User: What is the target, and what is the starting binder?

Reply: The target is a putative thioesterase from Gammaproteobacteria, possibly just one domain of it. The binder is a nanobody.

User: Here are the sequences, each numbered straight through rather than by an antibody scheme.

Target: MNLLIRLFWILLSRRKEPQCGAFDTLRVRSRVYPNDLDLNMHVNNGRFLTFADLGRVDWFFRSGAWGVARKKGFIPVIGDVNARFIRQLKAFDRFYVETRLLGWDDKWAFLEHKILDKNDRVAGLIVVRGMFWSKKHGGLKPVDLIKATGNATEQQHLESPALPEWVEKWRETLDSLSATARKEKEIQRSLEDR

Starting nanobody: QVKLEESGGGLVQAGRSLRLSCAASEHTDDIVAMGWFRQAPGKERESVAVILIDGGLTSYADSVKGRFTISRDNAKKTLYLQMNSLKPEDTAVYYCAALDITPGAESSWGQGTQVTVSS

Backbone model:
């Protein structure tokens, strides 16, 4: 089954009104198809990231985030992904993707995707760091998006849940990676200006 | 909220063609995709074809690839499904659907049109 059809079907089949869904754990069901497999007849590790996309887009839709961001001219941007592969999935296995908002800082929102087999055992654990971005306004602060979706009243001061400790350590590691990427870009720009 | 009305279903002999239409009224800029689904008696509803409104990218179920064509007329706000080389297994109620990303909106479905393919 083509990924676009799979996604459209999932979103239409799961049509429930958004509630305080930004903090709820949202679950989507799907199935492994032959085009999800590698040459060894196992689900390709990169395909787990594509499965997480199913849950992430479902979260965008059901939380109201997609509609709010699109009206303001924002597009989703994924900055970083952390993935742990735990169990294999076989052809035609049913699986689930559970998605929840872990929290945010001033710039980035953190979403968790658990890929579960038919027995609710974790097959993959994925955390993404992302934002909505526009050329006109730059990054949309996560707290402003959440308020706009109606998950909090305009009169409430909304604070992020505490991020898991390992996510905080991962976030610190990403700062070091960003510094390395800036250094490499500066080196390349210096070589090109010669 | 977009309202969808299917037409063009009917009884047709195997090997023949049929064209379904889906008229969309109260269409908004927040409709990002439209598609066709079908449900045969005693079976679950299944996807047939989808089209993205921006850019017109299409995708098809394997069972209809090469025989069915989804298209949309932007001026008329009408979705089409051209069904060629029809088979008895294509017999189903066909539904038009739209994905609306307006906050709080539910996805819209038409009421369906029956397609029956005789041997």
């Amino acid at each position: 089954m083509n990924l676009l059809i799979r996604l459209f079907w999932i979103l239409l089949s799961r049509r429930k009104e958004p509630q305080c869904g930004a903090f709820d754990t949202l679950r989507v069901r799907s199935r492994v198809y032959p085009n999800d497999l590698d040459l060894n007849m196992h689900v390709n590790n990169g395909r787990f990231l594509t499965f997480a996309d199913l849950g992430r887009v479902d979260w965008f839709f059901r939380s109201g985030a997609w509609g709010v961001a699109r009206k303001k001219g924002f597009i989703p941007v994924i900055g970083d992904v952390n993935a742990r592969f735990i169990r294999q999935l076989k052809a035609f296995d049913r699986f689930y993707v559970e998605t929840r908002l872990l929290g945010w800082d001033d710039k980035w929102a953190f979403l968790e995707h658990k890929i579960l087999d038919k027995n609710d055992r974790v097959a993959g654990l994925i955390v993404v760091r992302g934002m909505f971005w526009s050329k006109k306004h730059g990054g949309l602060k996560p707290v402003d998006l959440i308020k706009a979706t109606g998950n909090a009243t305009e009169q409430q001061h909304l604070e992020s849940p505490a991020l898991p400790e390992w996510v905080e350590k991962w976030r610190e590691t990403l700062d070091s990676l960003s510094a390395t990427a800036r250094k490499e870009k500066e080196i390349q720009r210096s070589l090109e200006d010669r | 909220q977009v309202k969808l009305e299917e037409s063009g279903g009917g009884l047709v002999q195997a090997g023949r063609s049929l064209r379904l239409s889906c008229a969309a009224s109260e269409h908004t800029d927040d409709i990002v995709a439209m598609g066709w689904f079908r449900q045969a008696p005693g079976k679950e509803r299944e996807s047939v074809a989808v089209i993205l409104i921006d850019g017109g990218l299409t995708s098809y179920a394997d069972s209809v690839k090469g025989r069915f064509t989804i298209s949309r007329d932007n001026a008329k706000k009408t979705l089409y499904l051209q069904m060629n080389s029809l088979k008895p297994e294509d017999t189903a109620v066909y539904y038009c659907a739209a994905l609306d990303i307006t906050p709080g909106a539910e996805s819209s479905w038409g009421q369906g049109t029956q397609v029956t393919v005789s041997s």

What does the site look like?

Reply: Its helices present hydrophobic residues, including Leu4, Ile5, Phe8, Trp9, Leu11, Leu12, Phe61 and Trp66, along with Arg62 and Arg70. Its loops add polar residues such as Asn2, Arg15, Lys16, Glu17 and Gln19. Every structure and outcome here is a computed prediction, not a laboratory measurement. The starting nanobody, our first baseline, has no reliably predicted position on the target.

User: Suppose S59W is introduced into the binder's CDR2. What happens to binding?

Reply: It probably weakens. Neither the baseline nor the tryptophan variant docks convincingly, so contacts cannot say why. Ser59 stays.

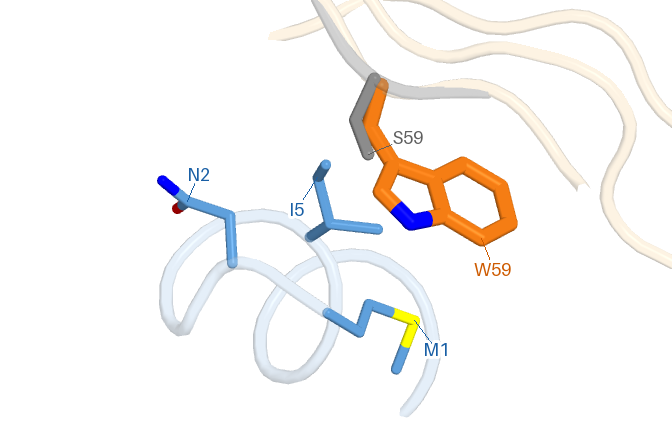
S59W near target Met1, Asn2 and Ile5, with the old binder laid onto the new pose; close-ups show the old side chain gray, the new one orange and target residues blue. Throughout, dashed lines are the polar contacts of just the one model drawn; the description keeps to bonds found in a majority of the models.

User: Is I101Q, in CDR3, likely to strengthen binding?

Reply: No, it probably weakens it. A polar amide replaces a branched hydrocarbon, but the binder's placement remains uncertain, and no particular contact can be blamed.

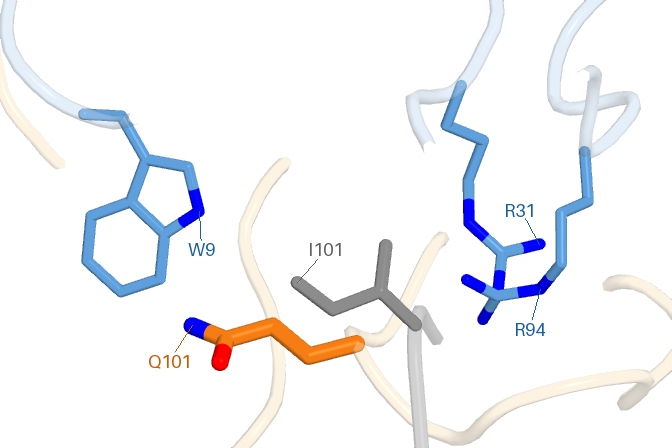
I101Q with target Trp9, Arg31 and Arg94, the old binder overlaid on the new pose.

User: How would I101L change the interaction with the target?

Reply: It would likely weaken it. Leucine keeps the size and hydrophobicity of isoleucine while moving the branch point. Again there is no dependable pose to interpret, and Ile101 stays.

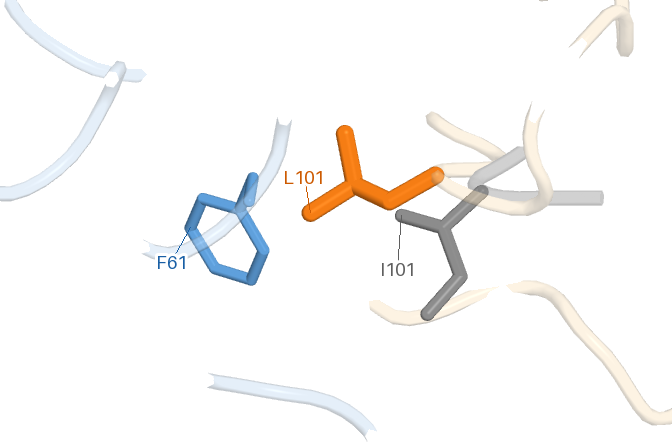
I101L with target Phe61, the old binder overlaid on the new pose.

User: Suppose the binder's CDR3 gets L99N. What happens?

Reply: Binding probably weakens. Asparagine resembles leucine in shape but is polar. With neither version settled on the target, the cause is unclear.

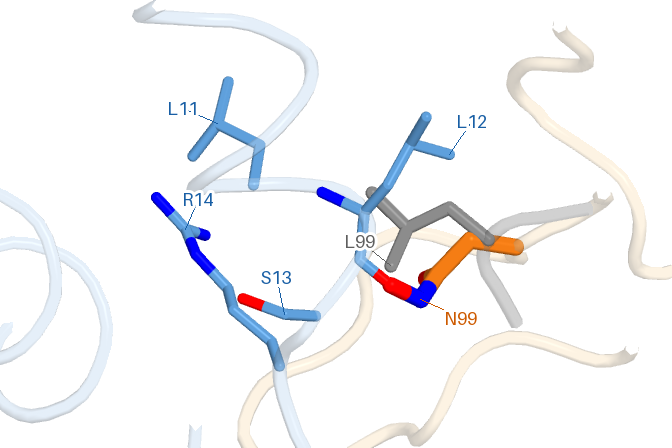
L99N with target Leu11, Leu12, Ser13 and Arg14, the old binder overlaid on the new pose.

User: Is A98V, next door, likely to strengthen binding?

Reply: No, weaker binding is predicted. Valine adds bulk near the base of CDR3, but there is still no trustworthy interface to explain the result. The starting sequence remains the baseline.

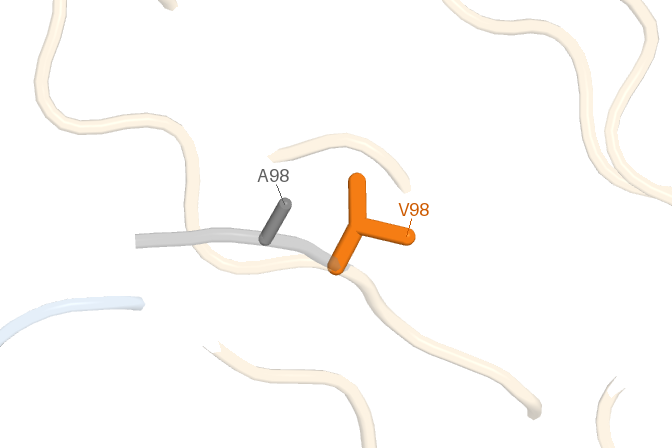
A98V, with no target residue close enough to draw.

User: How would L99V change the interaction?

Reply: It is predicted to strengthen it greatly. The binder now takes a credible pose, with Val99 against the target's Phe8, Leu11 and Leu12. Valine is hydrophobic like leucine, but shorter and branched closer to the backbone. That compact shape may suit this greasy helical surface better than either leucine or polar asparagine. This variant becomes the baseline.

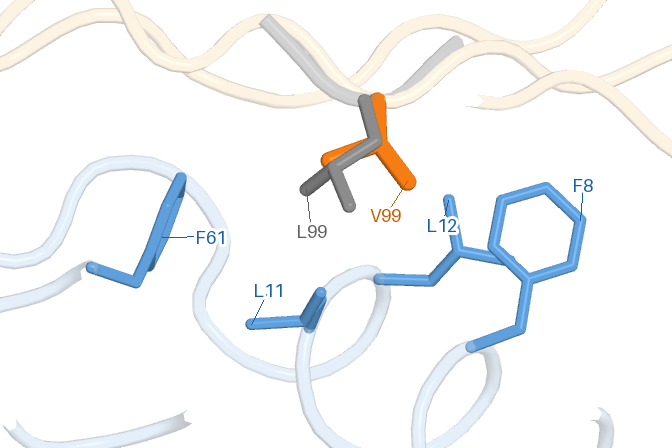
L99V with target Phe8, Leu11, Leu12 and Phe61.

User: Suppose that position then changes by V99K. What happens to binding?

Reply: It probably weakens a great deal. Lys99 reaches the target's Leu12 and Phe61 but gives up Phe8 and Leu11. The whole binder shifts, forming some new contacts while its Asp29 and Val32 lose hold of target Arg70. A long, charged side chain seems a poor match for this hydrophobic patch, so Val99 stays.

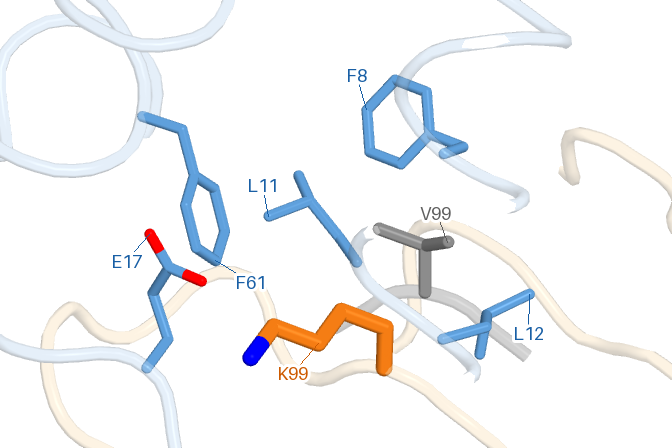
V99K with target Phe8, Leu11, Leu12, Glu17 and Phe61.

User: Is P103Q, in CDR3, likely to strengthen binding?

Reply: No, it probably weakens it sharply. The binder's Pro103 only grazes target Gln19, yet with glutamine the pose is no longer reliable. So slight a contact hardly explains that. Proline restricts the backbone, and may hold CDR3 in a useful shape.

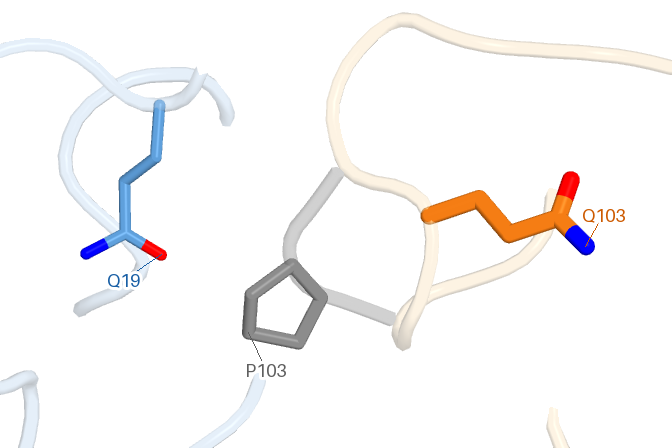
P103Q with target Gln19, the variant overlaid on the earlier design's pose.

User: How would A105Q, in the same loop, change the interaction?

Reply: It would likely strengthen it. The binder's Ala105 has no consistent partner, whereas Gln105 forms a backbone-to-backbone hydrogen bond with target Arg15. Since that bond does not use the side chain, glutamine may help by changing how the loop lies. The baseline now carries L99V and A105Q.

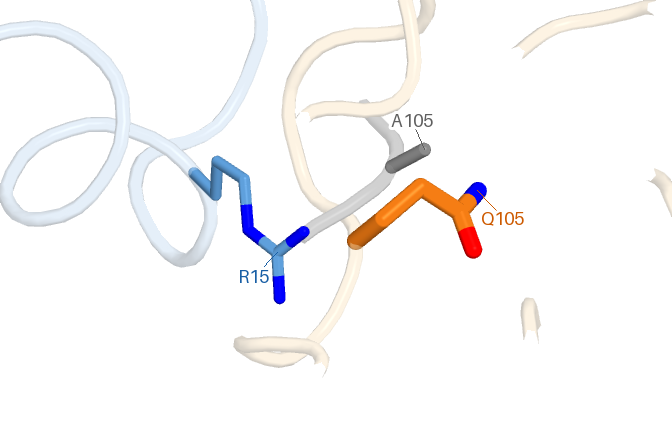
A105Q with target Arg15.

User: Suppose A33F is introduced into CDR1. What happens?

Reply: Binding likely improves. The binder's Ala33 touches only target Phe8, while Phe33 reaches Leu4, Phe8, Leu11 and Trp66. The aromatic ring seems to fill hydrophobic space that a methyl group leaves empty. Elsewhere, binder Val99 gains target Phe61, though binder Leu52 leaves target Leu4. A33F joins the baseline.

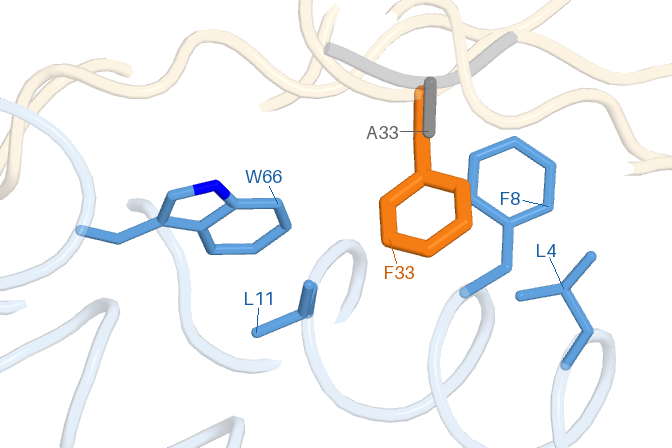
A33F with target Leu4, Phe8, Leu11 and Trp66.

User: Is E106D, in CDR3, likely to strengthen binding?

Reply: No, it is probably neutral. The binder's Glu106 lies against target Lys16 and forms a salt bridge with it. The shorter Asp106 still touches Lys16 but pairs with Arg15 instead. Either acid apparently finds a positive partner on this loop. With no clear gain, Glu106 stays.

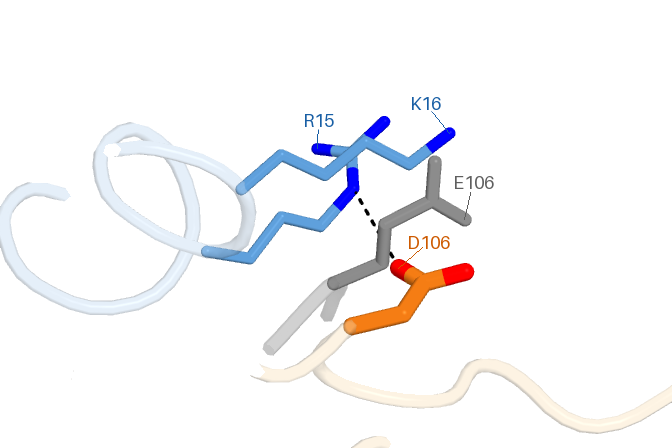
E106D with target Arg15 and Lys16.

User: How would E106I change the interaction?

Reply: It would likely weaken it substantially. Ile106 rests against target Arg15 but cannot form a salt bridge, and the Lys16 contact disappears. The binder also loses more distant contacts with target Asn2, Trp66 and Arg70. Together with the aspartate variant, this suggests that negative charge matters more here than side-chain length.

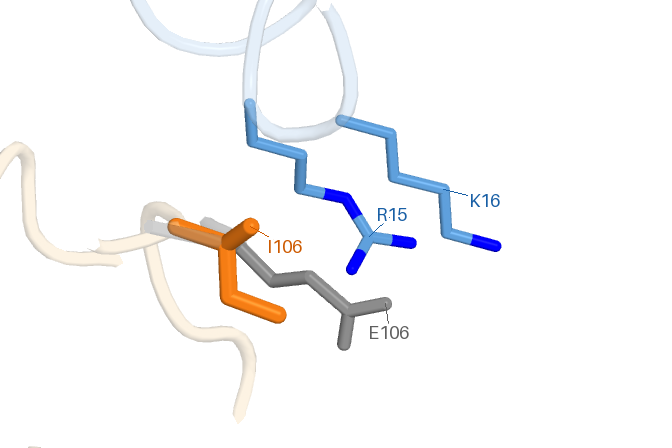
E106I with target Arg15 and Lys16.

User: Suppose I101L is introduced into the current baseline. What happens?

Reply: Binding probably weakens markedly. In this background, the binder's Ile101 nestles against target Trp66 and Gly67, while the leucine variant cannot be placed with confidence. The two side chains are isomers, so the difference may lie in shape, with isoleucine's early branch fitting this spot or steadying the loop.

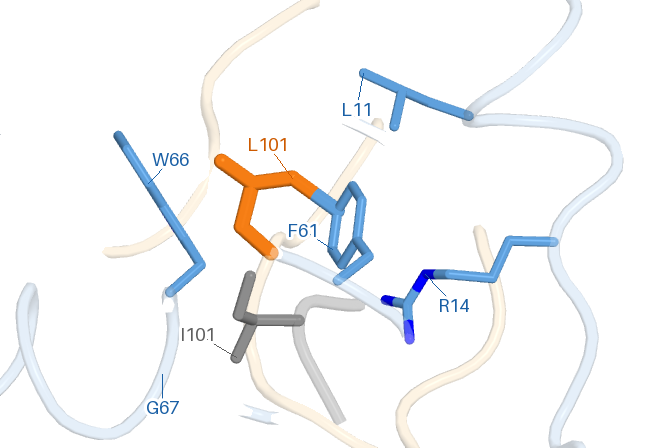
I101L with target Leu11, Arg14, Phe61, Trp66 and Gly67.

User: Is I101R likely to strengthen binding?

Reply: No, a large loss is predicted. Arginine puts a long, charged chain where isoleucine meets target Trp66 and Gly67, and the pose again becomes uncertain. Glutamine, leucine and arginine all fare worse, suggesting that this position needs both isoleucine's shape and its hydrophobicity.

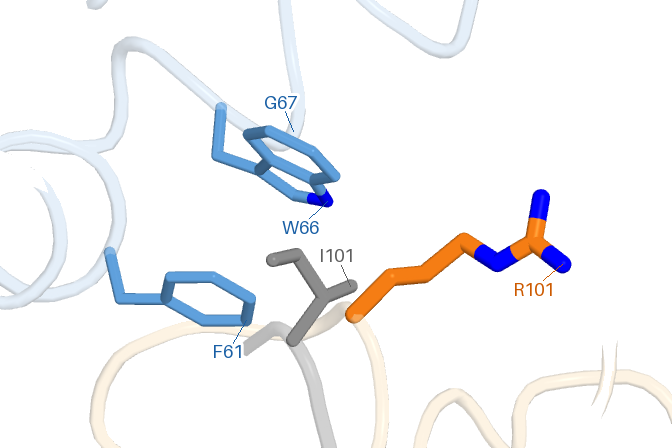
I101R with target Phe61, Trp66 and Gly67.

User: How would V50N, in CDR2, change the interaction?

Reply: It would likely weaken it considerably. The binder's Val50 sits against target Leu4, Ile5 and Phe8, and Asn50 keeps only Phe8. CDR1 also resettles, gaining target Leu7 and Phe61 while its Ile31 and Val32 let go of Arg70. These hydrocarbon neighbors offer an amide no hydrogen bonds, which plausibly accounts for the loss. Val50 stays.

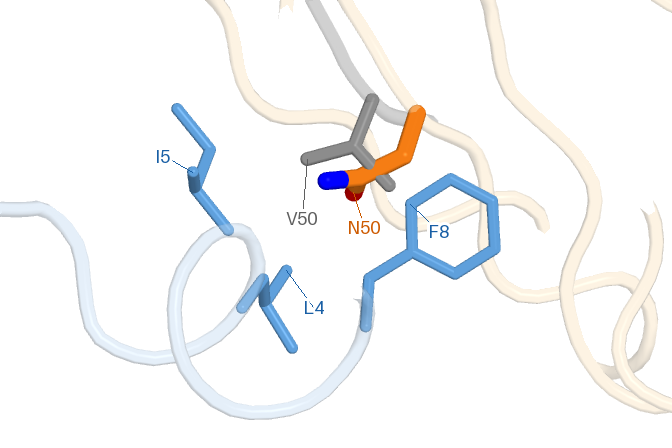
V50N with target Leu4, Ile5 and Phe8.

User: Suppose CDR1 gets I31T. What happens to binding?

Reply: It probably weakens. The backbone of binder Ile31 hydrogen bonds to target Arg70, whereas Thr31 only brushes that residue. Some CDR3 contacts rearrange too. Threonine has the same backbone groups, so the effect is presumably indirect, with isoleucine helping to position CDR1. The swap is not kept.

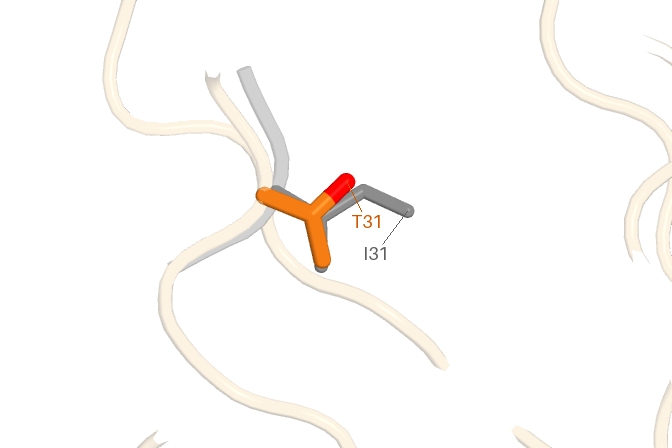
I31T, with no target residue near enough to be shown.

User: Is D54V, in CDR2, likely to strengthen binding?

Reply: No, it probably weakens it greatly. The binder's Asp54 lies against target Arg70 and makes a salt bridge to it, while Val54 hardly reaches it. Binder Val32 also loses Arg70, and Phe33 loses target Trp66. New contacts with target Phe61 do not appear to compensate, which suggests the charge pair anchors this edge of the interface.

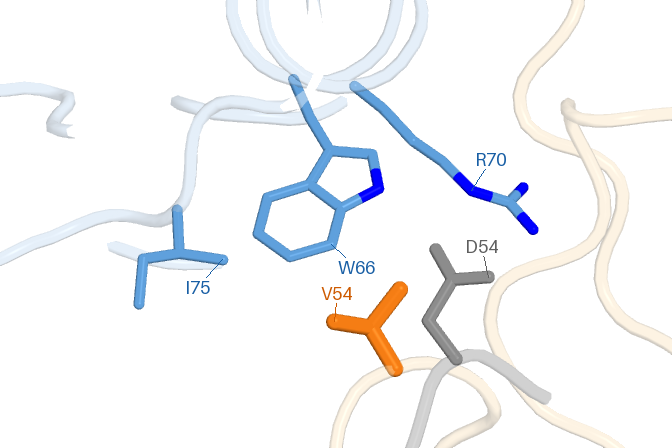
D54V with target Trp66, Arg70 and Ile75.

User: Which design comes out best overall?

Reply: The one carrying A33F, L99V and A105Q. It is predicted to bind far better than the starting nanobody, although its interface is modelled with only moderate confidence. The Gln105 hydrogen bond is not among its steady contacts, but neighboring Gly104 pairs with the backbone of target Glu17.

Its sequence is: QVKLEESGGGLVQAGRSLRLSCAASEHTDDIVFMGWFRQAPGKERESVAVILIDGGLTSYADSVKGRFTISRDNAKKTLYLQMNSLKPEDTAVYYCAAVDITPGQESSWGQGTQVTVSS

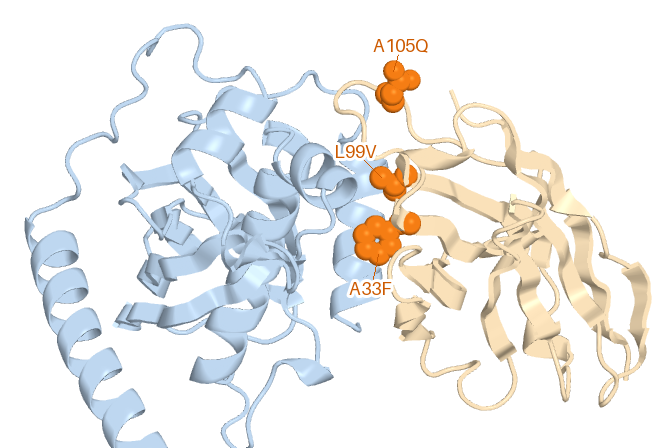
The whole final complex, with the target pale blue, the binder pale orange and side chains that differ from the start as orange spheres.

User: So what does this target want from a binder?

Reply: The predictions favor a closely fitted hydrophobic center over the target's Leu4, Ile5, Phe8, Leu11, Leu12 and Trp66. On the binder, that means an aromatic ring at 33, compact valines at 50 and 99, and isoleucine at 101. Framework residues Phe37 and Trp109 also cover target Leu12, though no swap tests them.

Around that center, the predictions favor acids facing the target's positive charges: binder Asp54 for Arg70, and glutamate or aspartate at 106 for Lys16 or Arg15. They also favor the binder's Ile31, Pro103 and Gln105, possibly for the way these shape the loops.

The swaps to avoid, by these predictions, put polar or charged side chains into the hydrophobic center, replace either acid with a hydrocarbon, or remove the proline. Even a similar hydrophobic residue can be a poor substitute, since leucine is disfavored at both 99 and 101.